The target was an Asp23/Gls24 family envelope stress response protein from Nocardia.

Target sequence: MSAPAEAGGSAPVPSSSSILSADEFRGRTTVSERAVRRLAARAACEVDGVAASPEVSARVVGDTAVLRARVPIVYPMPVAAVTDACRDHLMRRTHELSGLVVPRVDIDVSELVNPVEAARSVR

Starting nanobody (numbered sequentially, not by an antibody scheme): QVQLQESGGGLVQAGGSLRLSCAASGSTISGDTVGWYRQAPGKQREFVAISFGEDTIYAGSVKGRFTISRDNAKNTVYLQMNSLEPEDTAVYYCNVRRGNRDYWGQGTQVTVSA

Co-folded model of the target and the binder:
Amino acid sequence: MSAPAEAGGSAPVPSSSSILSADEFRGRTTVSERAVRRLAARAACEVDGVAASPEVSARVVGDTAVLRARVPIVYPMPVAAVTDACRDHLMRRTHELSGLVVPRVDIDVSELVNPVEAARSVR
Amino acid sequence: QVQLQESGGGLVQAGGSLRLSCAASGSTISGDTVGWYRQAPGKQREFVAISFGEDTIYAGSVKGRFTISRDNAKNTVYLQMNSLEPEDTAVYYCNVRRGNRDYWGQGTQVTVSA
């Protein structure tokens, strides 16, 4: 049994994979910060030039979420263009999927990934 | 490197309209996320509207009454406020977000009397 997790449980815990769409969200279910983190991380992967495993943190206040993402970028894609596209996509897509307004997304580049070297190291 | 100046605030009766303007100087803002926020006395600054790419998003309390727009030729952002209510009374701030950086105006007061 989880503690009163809403108050003190901030540890990463596997969240339900049943992230609600915007239509399912309306008036029926509160979207948790964990759910927002998961759907935003998957949304970041949809952006051309974002490599695997972006990490997203989220702070939800009322109907608003602020996101910070650590995003690996495929070399030699143009970094500024990829981060701008990712920011816009996360603002739009997280709103579509969660119903929350996302007025701010900060993007930090976590690494540049060379897909040729990554492919060579696959076992 | 972007300076923002709001104008168009004032006193208006409930049910009235105002248009706020935010003139940007120093560089063009056509590629940036632009928005409006407001702060009533004793409350936290809250989101009102943003425009980014071809999209706009509004706070639920203003949707259908407020419209954000921009005129890239004038480097200016607007907020058309219709059907104003006393609860809309606040200082309204223009915001431009470029990358992870925010630029803020000084704010313009909007007061809606009953």

Every structure and binding outcome below was computed rather than measured.

The first mutant, T33->L/R97->D, was predicted to bind far worse than the starting design. In CDR3, R97 had formed a salt bridge with target D106 and rested against target R104, despite the positive charges of that residue and nearby R87. T33, in CDR1, had only grazed target D88 and M91. The mutant could not be placed reliably. An aspartate facing D106 would plausibly turn attraction into repulsion, though the leucine may share the blame.

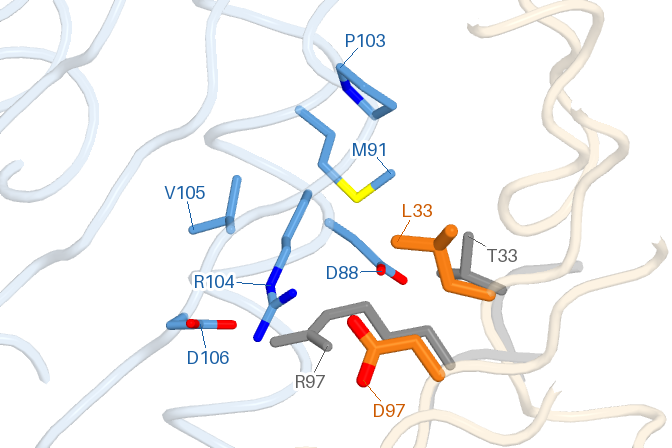
T33->L/R97->D overlaid on the earlier pose near target D88, M91, R104 and D106, with old side chains gray, new ones orange and target residues blue. Throughout, dashed lines are the polar contacts of just the one model drawn; the description keeps to bonds found in a majority of the models.

R97->H, made alone on the starting design, also ranked far worse and gave no dependable binding mode. Histidine is shorter than arginine and mostly neutral, so it probably could replace neither the salt bridge to target D106 nor the long contact with target R104.

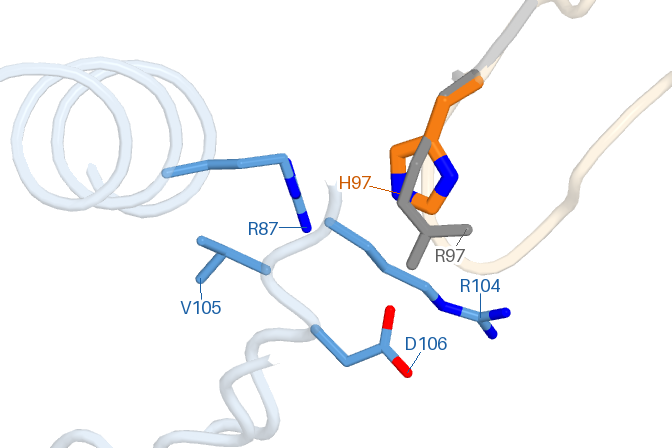
R97->H superimposed on the earlier pose, with target R87, R104 and D106.

With E54->S/I57->Y, both in CDR2, computed binding went down. E54 had no lasting partner, whereas I57 had leaned on target H95 and V101. The new complex was too uncertain to show which mutation was responsible, and the starting design remained the running best.

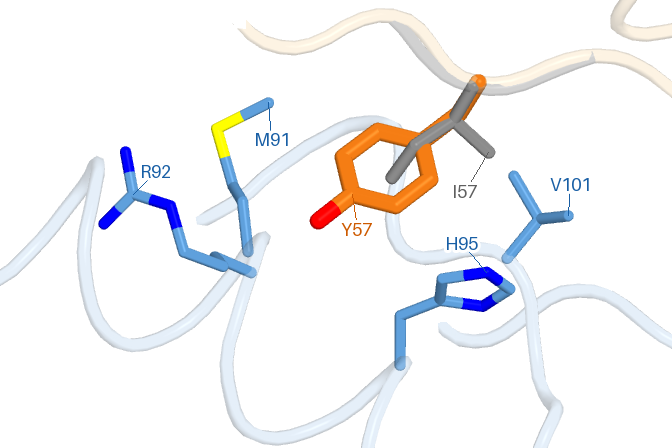
I57->Y overlaid on the earlier pose, with target M91, R92, H95 and V101.

F52->H/E54->S outperformed the starting design in silico by a wide margin and became the running best. In CDR2, F52 had lain against D88, M91 and R92 on the target helix. Histidine kept the M91 contact and added a hydrogen bond to D88, which suggests that a polar ring suited this partly charged surface better than a purely hydrophobic one. S54, like the glutamate before it, made no persistent contact, but the two mutations were not tested separately. Elsewhere, binder N100 gained a hydrogen bond to target D108, and the backbone of binder G99 lost one to target R87. Binder D55 stopped packing against target R92 and came near the like charge of D88.

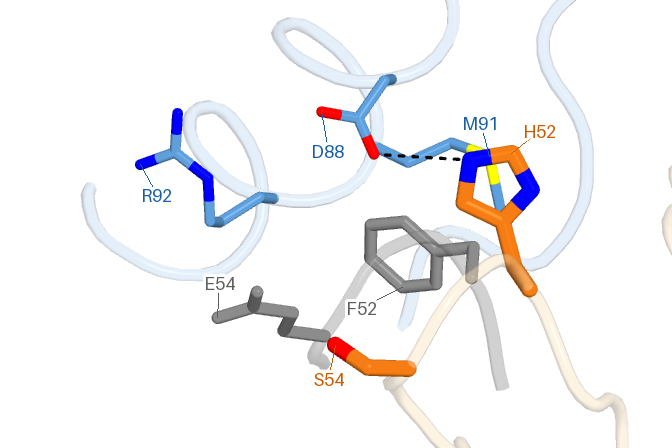
F52->H/E54->S with target D88, M91 and R92.

On this new background, R97->F was strongly disfavored by the calculation. The arginine had been hydrogen bonding to the backbone of target P103 while lying against R104. A phenyl ring offers packing surface but cannot donate that bond, which may be part of why no credible pose emerged.

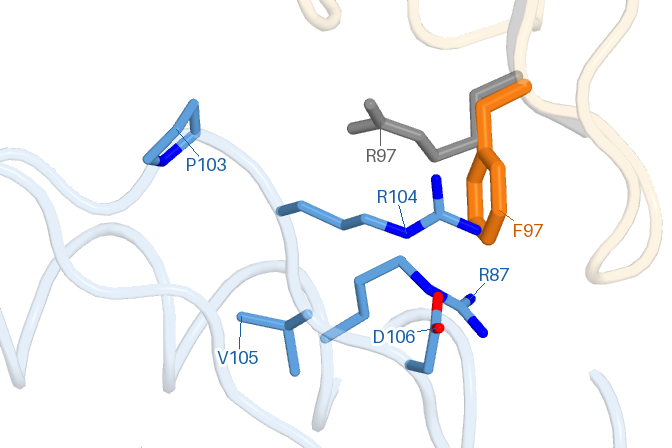
R97->F placed on the earlier pose, with target R87, P103, R104 and D106.

Computed binding fell sharply with N100->D in CDR3, leaving the binder's position unresolved. N100 had hydrogen bonded to target R87, D108 and the backbone of I107, packed against D106, and reached R104 through its own backbone. Aspartate has nearly the same shape, but it lacks the amide's hydrogen bond donor and would bring a negative charge close to two target aspartates.

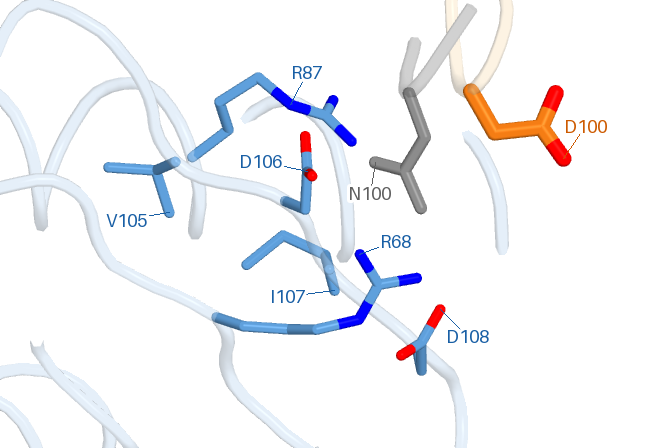
N100->D overlaid on the earlier pose, with target R87, D106, I107 and D108.

I57->F ranked better and was carried forward. In the running best, I57 had only brushed target M91, V101 and V102. The phenylalanine settled against target H95 and V101, so the larger ring probably filled space that isoleucine had left open. The pose also shifted: framework residue F47 picked up target T64, binder D55 moved away from target D88, and binder N100 lost its bond to target D108.

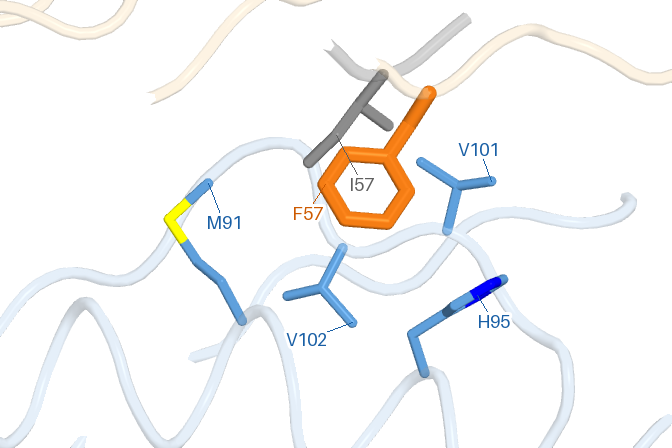
I57->F with target M91, H95, V101 and V102.

T33->S/F57->Y was predicted to bind better again, and both mutations joined the running best. Serine skimmed target M91 just as threonine had, and tyrosine kept the ring against target H95 and V101. These contacts did not explain the gain or assign it to either mutation. Tyrosine at 57 had earlier been part of a losing pair, so its effect may depend on the surrounding residues.

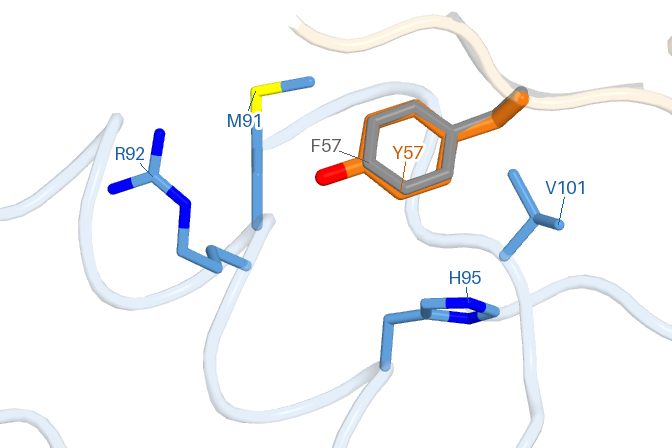
F57->Y with target M91, R92, H95 and V101.

N100->M underperformed badly in silico, with no trustworthy complex. The asparagine had been bonded to target R87 and the I107 backbone while resting on D106. Methionine is longer and lacks the amide, so it presumably left those polar groups without a partner.

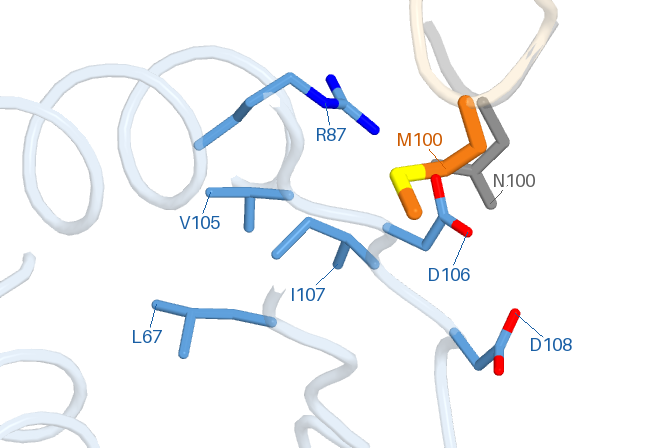
N100->M superimposed on the earlier pose, with target R87, D106, I107 and D108.

G99->E/N100->M likewise ranked far worse and could not be positioned with confidence. G99 had made only glancing contact with target R87 and V105. A glutamate there might in principle pair with R87, but it did not rescue the methionine mutant.

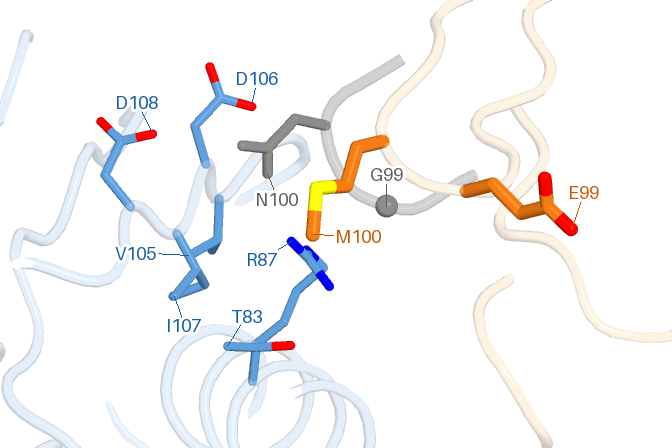
G99->E/N100->M overlaid on the earlier pose, with target T83, R87, V105, D106 and I107.

The calculation heavily disfavored Y57->D and found no reliable arrangement for it. The mutation removed the ring that had covered target H95 and V101. A short, charged side chain would be expected to fill that space poorly and to be costly to bury beside a valine.

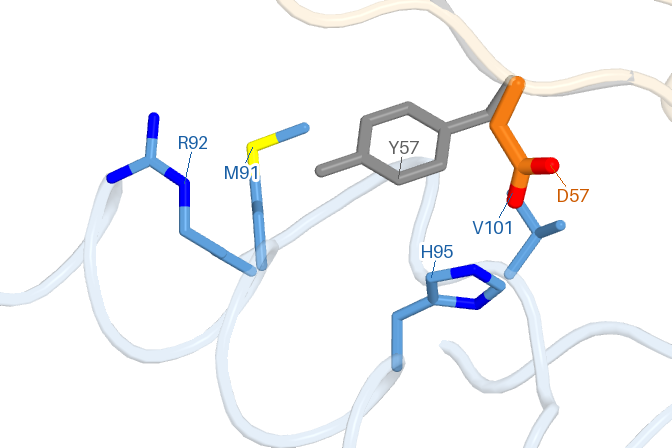
Y57->D placed on the earlier pose, with target M91, R92, H95 and V101.

R97->S/G99->N was predicted to bind worse. Serine held no stable contact, giving up the arginine's bond to the target P103 backbone and its packing against R104. N99 only grazed target R87, and although binder N100 regained its bond to target D108, that was not enough. Lost reach at 97 was a likely cause, but neither mutation was isolated.

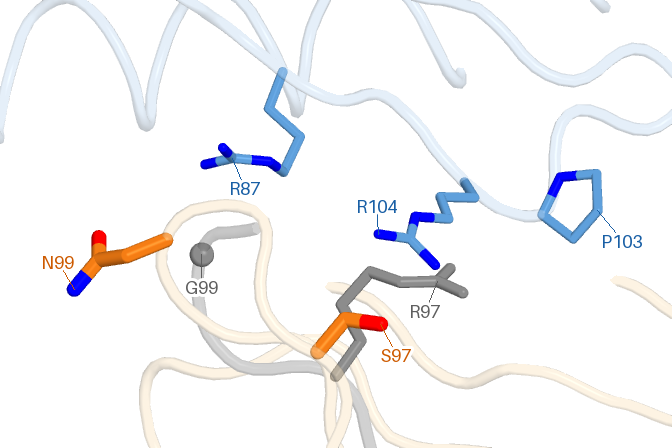
R97->S/G99->N with target R87, P103 and R104.

R97->Y lowered computed binding too. Tyrosine gave up the bond to target P103, yet it lay against target R104 and V105 and hydrogen bonded to the V105 and D106 backbones and the D106 side chain. Those contacts did not account for the drop, a reminder that a busier modelled interface need not rank better.

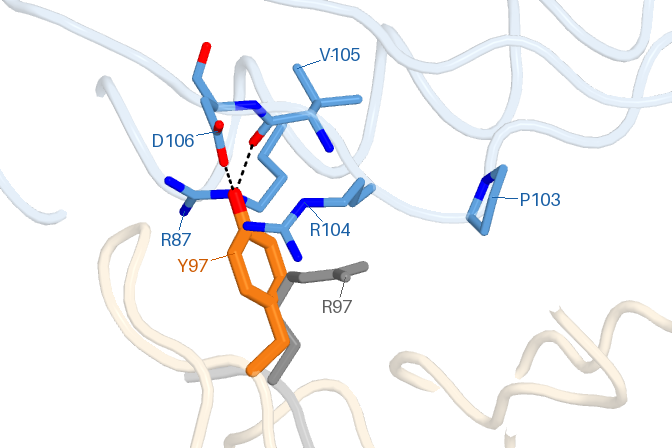
R97->Y with target P103, R104, V105 and D106.

H52->E/N100->Y ranked far worse than the running best, and its placement was uncertain. H52 had bonded to target D88 and packed against both D88 and M91, so glutamate would set one acid beside another. Tyrosine at 100 replaced the compact amide that had linked target R87 and the I107 backbone. Either change could have done the damage.

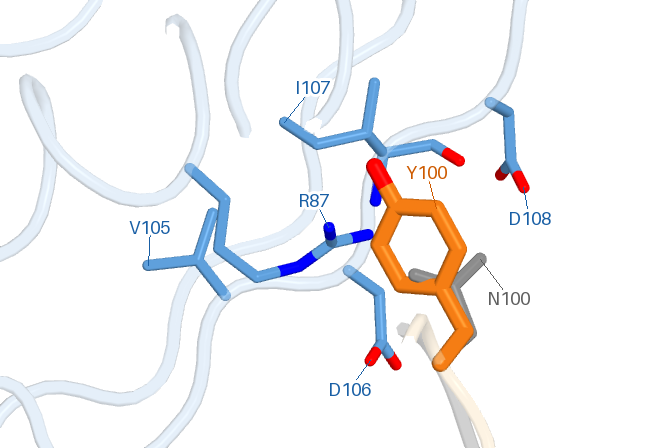
N100->Y overlaid on the earlier pose, with target R87, D106, I107 and D108.

For R97->Y/N100->E, computed binding dropped steeply and no convincing pose remained. The pair removed both the arginine's bond to target P103 and the asparagine's bonds to target R87 and I107. Since R97->Y alone had cost less, the glutamate appeared to add harm, perhaps by bringing negative charge near target D106 and D108.

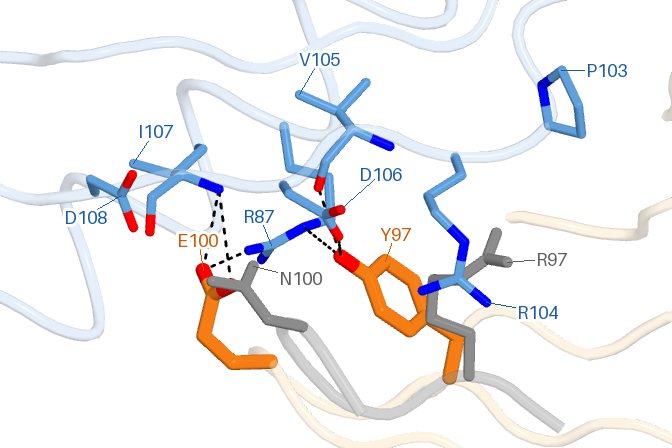
R97->Y/N100->E with target R87, P103, R104, D106, I107 and D108.

Y57->I, a return to the starting residue, greatly underperformed the running best in silico. Isoleucine still touched target V101 but no longer packed against H95. Other contacts went too: binder F47 with target T64, the salt bridge from binder D55 to target R92, and the backbone hydrogen bond from binder G60 to target D63. The aromatic ring therefore seemed to help set the orientation of the whole nanobody.

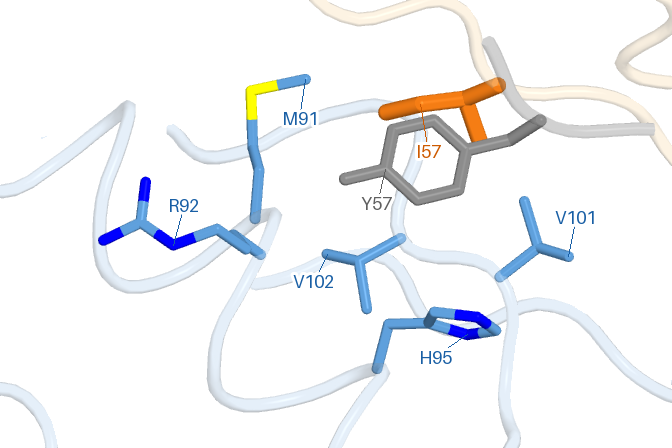
Y57->I with target M91, R92, H95 and V101.

The best design overall carried T33->S/F52->H/E54->S/I57->Y. It was predicted to bind far better than the start, with a confidently modelled interface.

Final sequence: QVQLQESGGGLVQAGGSLRLSCAASGSTISGDSVGWYRQAPGKQREFVAISHGSDTYYAGSVKGRFTISRDNAKNTVYLQMNSLEPEDTAVYYCNVRRGNRDYWGQGTQVTVSA

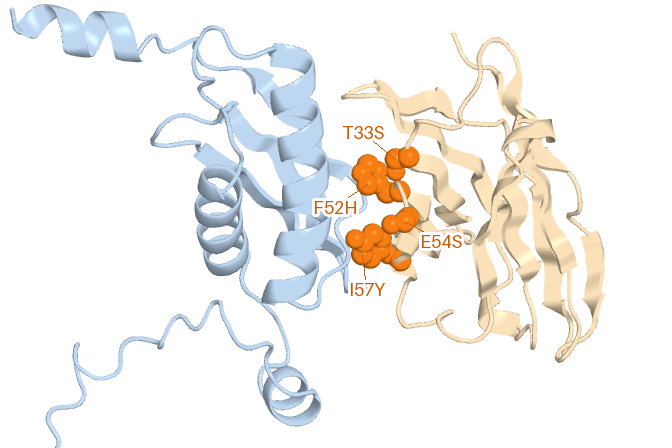
The whole final complex, with the target pale blue, the binder pale orange and the side chains that differ from the start as orange spheres.

For this target, the predictions favored a binder that engaged the helix with CDR2 and the R104 to D108 strand with CDR3. In CDR2, that meant an aromatic ring at 57 against target H95 and V101 and, most likely, a ring able to hydrogen bond at 52, where histidine met target D88 and M91. In CDR3, arginine at 97 ranked above every replacement despite the neighboring positive charge, and the small neutral amide of N100 was preferred for linking target R87 and the I107 backbone.

The supporting contacts were never varied: binder F47 and I50 lay against the target loop around P103, the G60 backbone bonded to target D63, and binder D55 and D102 formed salt bridges with target R92 and R104, respectively. The predictions argued against giving up the ring at 57, against replacing R97 or N100, and against every mutant that put an acidic side chain at 52, 57, 97 or 100.